# Mutating a minibinder against bacterial MAFB alternative

The target was a bacterial protein listed as MAFB alternative, possibly just one domain of it. Its binding site comprised a helical surface and a neighboring loop.

Target sequence: MSQVIEDMAETCIKAADVTKDVASGMAASAVQAAQWRRHLASQEIAGGHALSKHAGEFVGVGITTREQFARHVERIMTNASAFRELRNGRSAFWDDATGTVVIRNPSAVHGGTAFRPTTGRAYFEGLR

Starting binder, 75 residues in three helices: NDDDDEEEKKKRAILRRALFERMIQLSVLAQNLGASKKKIKRMEEKMEKFIEVRKEPRKALIKAFLEFLKVVLSN

Here is the predicted structure of the unmutated complex.
Amino acid sequence: MSQVIEDMAETCIKAADVTKDVASGMAASAVQAAQWRRHLASQEIAGGHALSKHAGEFVGVGITTREQFARHVERIMTNASAFRELRNGRSAFWDDATGTVVIRNPSAVHGGTAFRPTTGRAYFEGLR
Amino acid sequence: NDDDDEEEKKKRAILRRALFERMIQLSVLAQNLGASKKKIKRMEEKMEKFIEVRKEPRKALIKAFLEFLKVVLSN
């Protein structure tokens, strides 16, 4: 049973790679890929537990809906005041304007989190 | 047992990451080949459904990716 799953997964990856190779005469823009990455990451984080867990922190900056939260996260990932690479493939983004930290974790079930630490930027600077 | 569960979680995470990256590459390709706004929106909707596959087995990830591919390959 697990071998069937492994074969299916490999087949999906190979099929996607063949499709890309056939059309590879048109170079993919790194800018476009980064925009898609940020958009999907923001949707993933907003669809997780972060907003409900941190709701009180965000009402003061006008963020109460999942859509508002997703846009906020995406804006920060697009134009962060500061950025840090973290261990295990994670990254952190800081926004001076709202005191928000975004932590992107592609391996996490919810793709990361976002919140407004009471210690502010010092919290962000201490991340590893 | 716990070791088997951890091994499945690792395989699932690897597959999820690989398919996620392929979806991005195919979306950029579709944009560059002039896909309509309607088609791009449908592709985005399928990718959003894929990222909502959070705890389900790898078979669910594969199914969600195939739904995305159907849109990519549609006229």

All structures and outcomes here came from computation, not experiment. Every mutation was made in the binder, on the best design so far.

## Round 1: V28A

Binder V28, in helix 1, rested against target Q32 and A33. Bottom line on V28A: much poorer predicted binding. Alanine only grazed target S29, the binder shifted, and its Q31 lost hold of target W36. A methyl group was probably too small here.

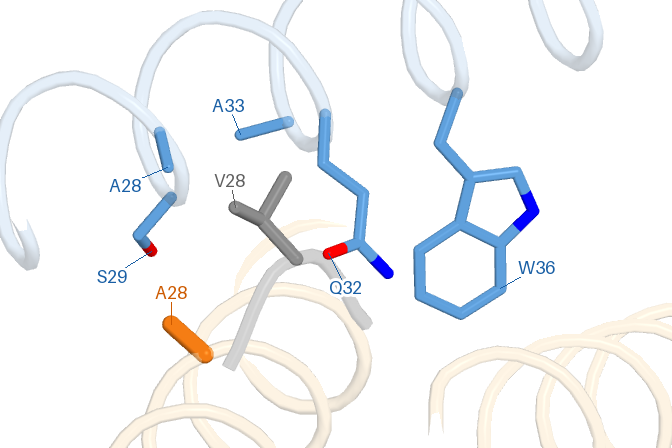
V28A near target S29, Q32, A33 and W36, with the old side chain gray, the new one orange and target residues blue. Each close-up shows one of several predicted models, with close polar atoms joined by dashes; the text counts only contacts that most of the models share.

## Round 2: Q31K

Binder Q31, in helix 1, hydrogen-bonded to target Q32 and W36 and leaned on W36. What Q31K did, basically, was boost predicted binding, so it was kept. Lysine retained the Q32 bond and lay against both residues, while binder E44 switched its hydrogen bond from target H39 to W36. Lysine's long aliphatic stem may have improved the packing.

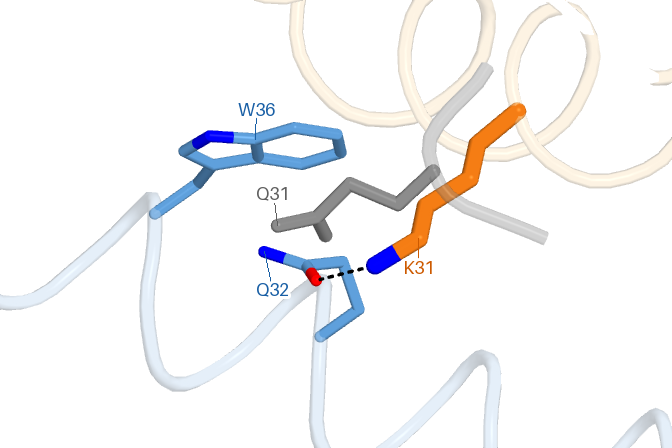
Q31K with target Q32 and W36.

## Round 3: I24V, R54Q, K59P

Binder I24, in helix 1, contacted target A33, W36 and R37. Loop residue R54 hydrogen-bonded to target H110 and the backbone of E44 and V109, but sat near positively charged R66. Binder K59, in helix 3, had no lasting contact.

Per the model, binding moved sharply downward. In a shifted pose, V24 and Q54 lost steady contact, while P59 met target I5. Losing both anchors could explain it, though the mutations weren't separated.

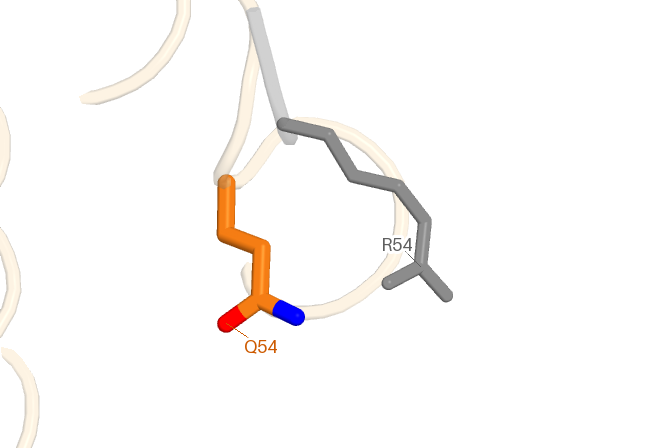
R54Q, with the old binder overlaid on the new pose and no target residue near enough to draw.

## Round 4: R16M, E21Q, V28I

In helix 1, binder R16 and E21 formed salt bridges with target E44 and R37, and V28 touched target S29, A33 and W36. The variant's predicted binding badly underperformed the best design so far. No reliable pose emerged, perhaps because both charge pairs were removed.

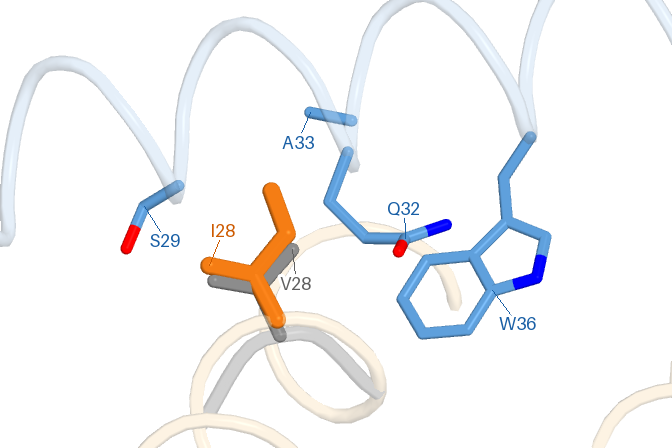
V28I overlaid on the earlier pose, near target S29, A33 and W36.

## Round 5: D2E, L29K, K59P

Binder D2 and L29, in helix 1, and K59 had no persistent target contacts. It would seem that this trio left predicted affinity higher, and all three were kept.

The new residues made no steady contacts either, but the pose shifted. Binder R16 settled against target L40 and E44, R17 gained a salt bridge to that glutamate, and binder S27 and V28 left target W36. The benefit was presumably indirect and couldn't be assigned to one mutation.

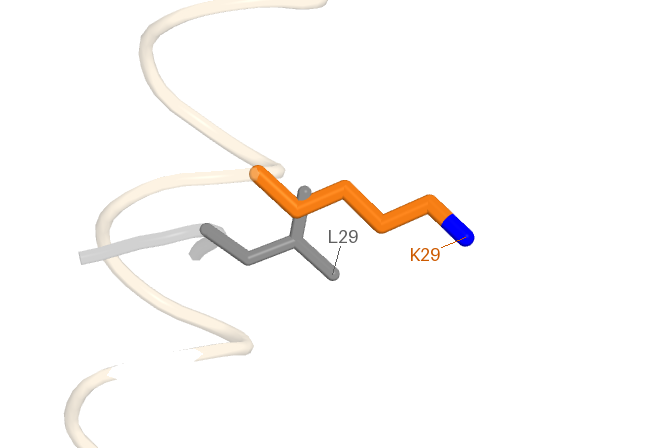
L29K, with no target residue near enough to draw.

## Round 6: I24L

Binder I24 now lay against target A33 and W36. I24L on the binder: predicted binding far down versus the best design so far. The model couldn't place it reliably. Leucine matches isoleucine's size but branches farther out, suggesting that shape mattered.

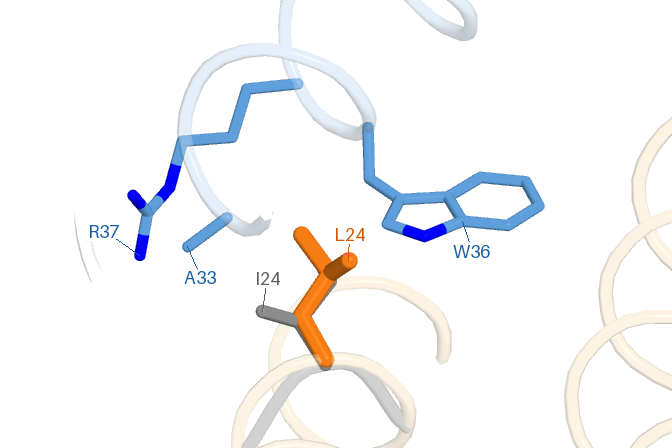
I24L overlaid on the earlier pose, near target A33, W36 and R37.

## Round 7: R54Q

By now, binder R54 only leaned on target Q43. Bottom line on R54Q: improved predicted binding, and it was carried forward.

Glutamine hydrogen-bonded to the backbone of target Q43, binder N32 bonded to target S29, and binder K55 reached target G47. A shorter, neutral side chain apparently suited this position. Unlike in round 3, the mutation came alone, and arginine had no hydrogen bonds to lose.

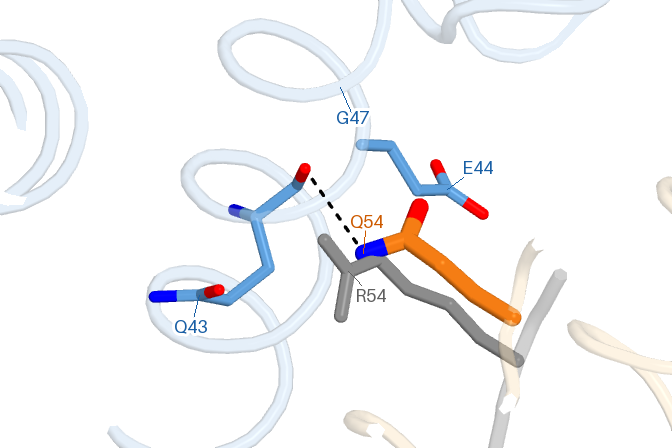
R54Q with target Q43, E44 and G47.

## Round 8: F20H

Binder F20, in helix 1, sat against target W36 and L40. What F20H did, basically, was slash predicted binding. No dependable pose remained. The smaller, more polar ring likely suited this greasy patch poorly.

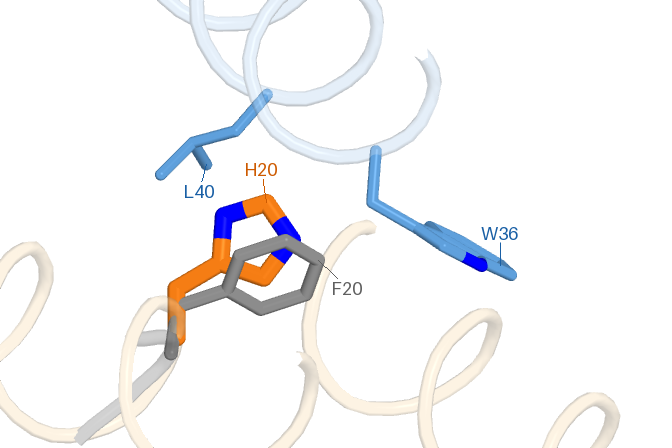
F20H overlaid on the earlier pose, near target W36 and L40.

## Round 9: A13R, K31I, E48G

Binder A13 and K31 brushed target V109 and Q32, respectively. Binder E48, in helix 2, touched target W36 and hydrogen-bonded to H39. Per the model, binding moved steeply downward, with no trustworthy pose. Arginine may have crowded the target loop, or glycine may have cost both the H39 bond and helix stability.

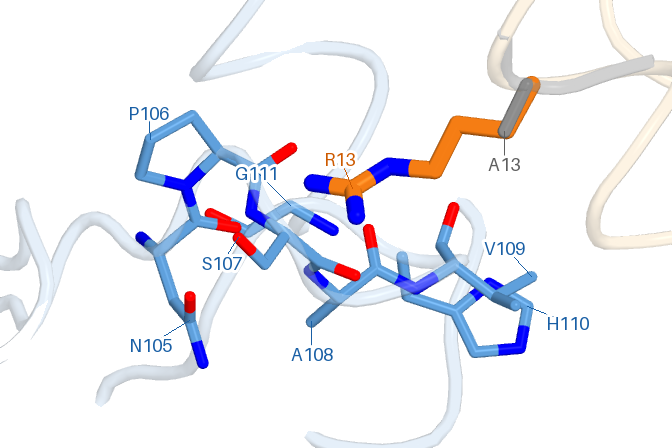
A13R overlaid on the earlier pose, beside the target loop from N105 to G111.

## Round 10: I24V

Binder I24 spanned target A33, W36 and R37. The I24V variant's predicted binding underperformed the best design so far, though less drastically than I24L's. Valine reached only A33. It kept isoleucine's branching but was evidently too short for the rest.

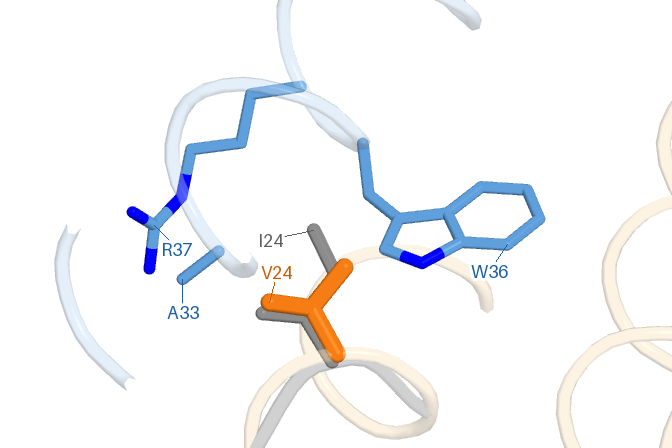
I24V near target A33, W36 and R37, with the old binder overlaid on the new pose.

## Round 11: R16Y

Binder R16 touched target L40, formed a salt bridge with E44 and hydrogen-bonded to the V109 backbone. It would seem that R16Y left predicted affinity much lower. The pose became uncertain, plausibly because a rigid, neutral ring couldn't replace arginine's charge and reach.

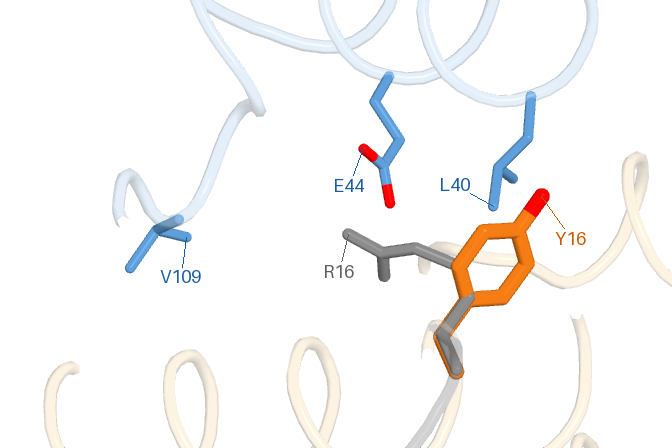
R16Y overlaid on the earlier pose, near target L40, E44 and V109.

## Round 12: K31R

Binder K31 only skimmed target Q32. K31R on the binder: predicted binding about flat, so lysine stayed. Arginine skimmed Q32 too, as might be expected of a similar side chain at the interface's edge.

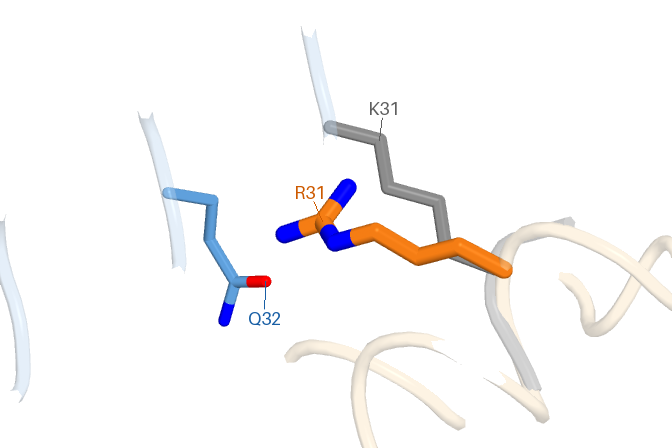
K31R near target Q32, with the old binder overlaid on the new pose.

## Round 13: R16L, E21R, K31Y

Binder R16 and E21 paired with target E44 and R37, while K31 grazed target Q32. Bottom line on this set: far poorer predicted binding. No convincing pose appeared. Possible causes included the broken salt bridges and a new positive charge facing target R37.

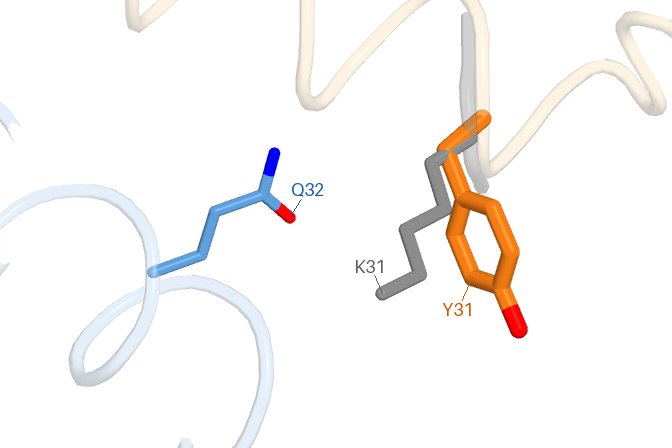
K31Y overlaid on the earlier pose, near target Q32.

## Round 14: K10F, E44F, I51Y

Binder K10, in helix 1, touched target V109. In helix 2, binder E44 met target W36, and I51 met target L40 and Q43. What these mutations did, basically, was greatly reduce predicted binding. The model found no reliable placement. The rings may have been too bulky, but none was tested alone.

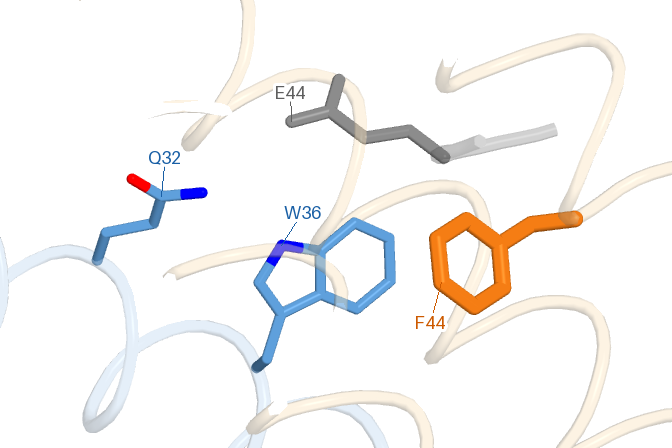
Binder E44F overlaid on the earlier pose, near target Q32 and W36.

## Round 15: K10R, R17E, I24L

Binder K10 touched target V109, and I24 touched target A33, W36 and R37. Binder R17 paired with target E44 and hydrogen-bonded to the backbone of P106, A108 and V109.

Per the model, binding moved far downward, leaving no credible pose. R17E probably set up repulsion with target E44, but I24L alone had already caused a large predicted loss.

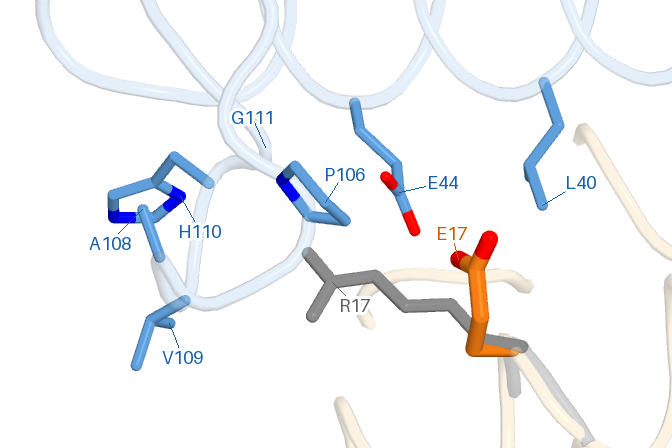
R17E overlaid on the earlier pose, near target E44, P106, A108 and V109.

## Round 16: I24S

Binder I24 nestled among target A33, W36 and R37. The I24S variant's predicted binding fell far short of the best design so far. Its pose was unresolved. Small, polar serine presumably couldn't fill this hydrophobic spot.

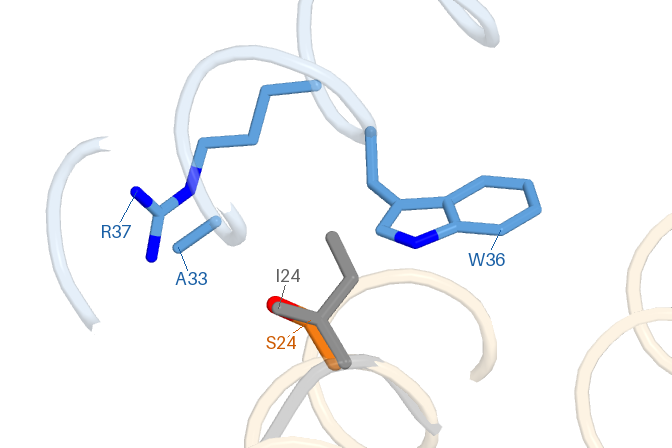
I24S overlaid on the earlier pose, near target A33, W36 and R37.

## Round 17: I24Q, E44Y, I51Y

Binder I24 and E44 both contacted target W36, and I51 lay against target L40 and Q43. It would seem that the combination left predicted affinity far lower. No firm pose formed. Either polarity at position 24 or the added aromatic bulk could have been responsible.

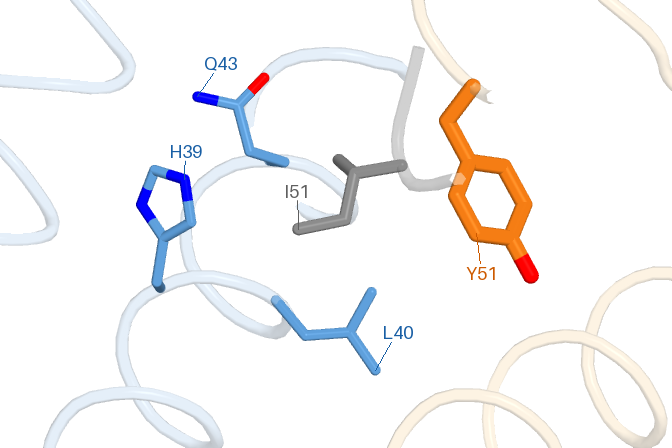
I51Y overlaid on the earlier pose, near target H39, L40 and Q43.

## Round 18: M47L

Binder M47, in helix 2, rested on target W36. M47L on the binder: predicted binding well down versus the best design so far. Leucine still touched W36, but binder R16 lost target L40, E48 lost W36, and Q54 lost its backbone bond to Q43. The branched side chain may have nudged the helices out of place.

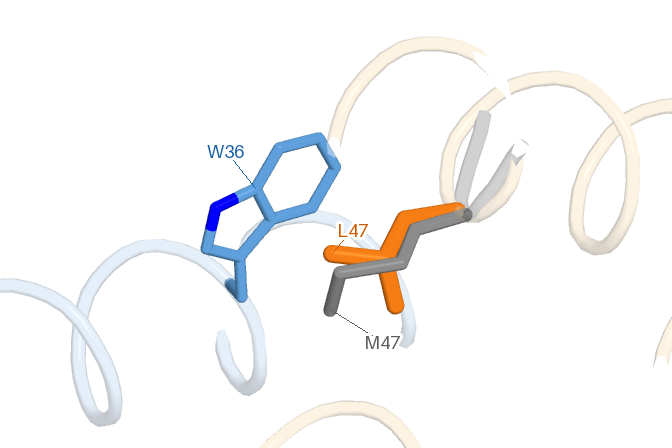
M47L near target W36, with the old binder overlaid on the new pose.

## The final design and what the target wants

The best design overall came from round 7 and carried D2E, L29K, Q31K, R54Q and K59P. Its interface was modelled with confidence, and its predicted binding was far better than the starting binder's.

Final sequence: NEDDDEEEKKKRAILRRALFERMIQLSVKAKNLGASKKKIKRMEEKMEKFIEVQKEPRPALIKAFLEFLKVVLSN

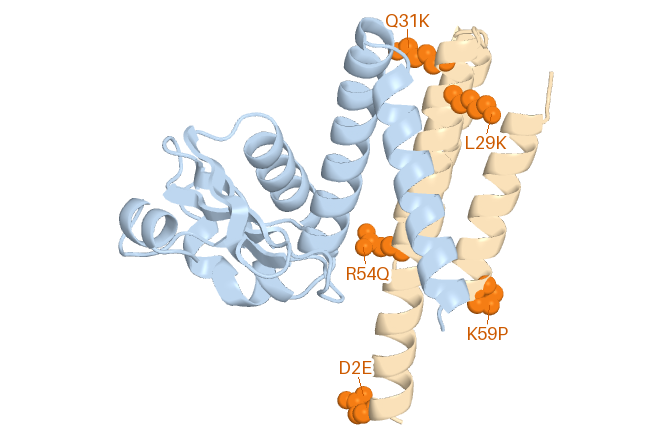
The final complex, with the target pale blue, the binder pale orange and side chains that differ from the start as orange spheres.

The predictions favored a closely fitted hydrophobic core around target A33, W36 and L40: phenylalanine at binder position 20, isoleucine at 24 and flexible methionine at 47. Valine beat alanine at 28, though that was tested only in the starting pose.

Around that core, they favored arginine at binder 16 for target E44 and the loop backbone, neutral glutamine at 54, and lysine or arginine at 31. Binder R17, E21 and E48 supplied polar contacts to target E44, R37 and H39, and I51 covered target L40 and Q43, but these were only mutated in groups.

The predictions argued against shrinking, reshaping or adding polarity to the core, where even conservative swaps were costly. More tentatively, they disfavored breaking the salt bridges or putting aromatic rings at binder 44 and 51.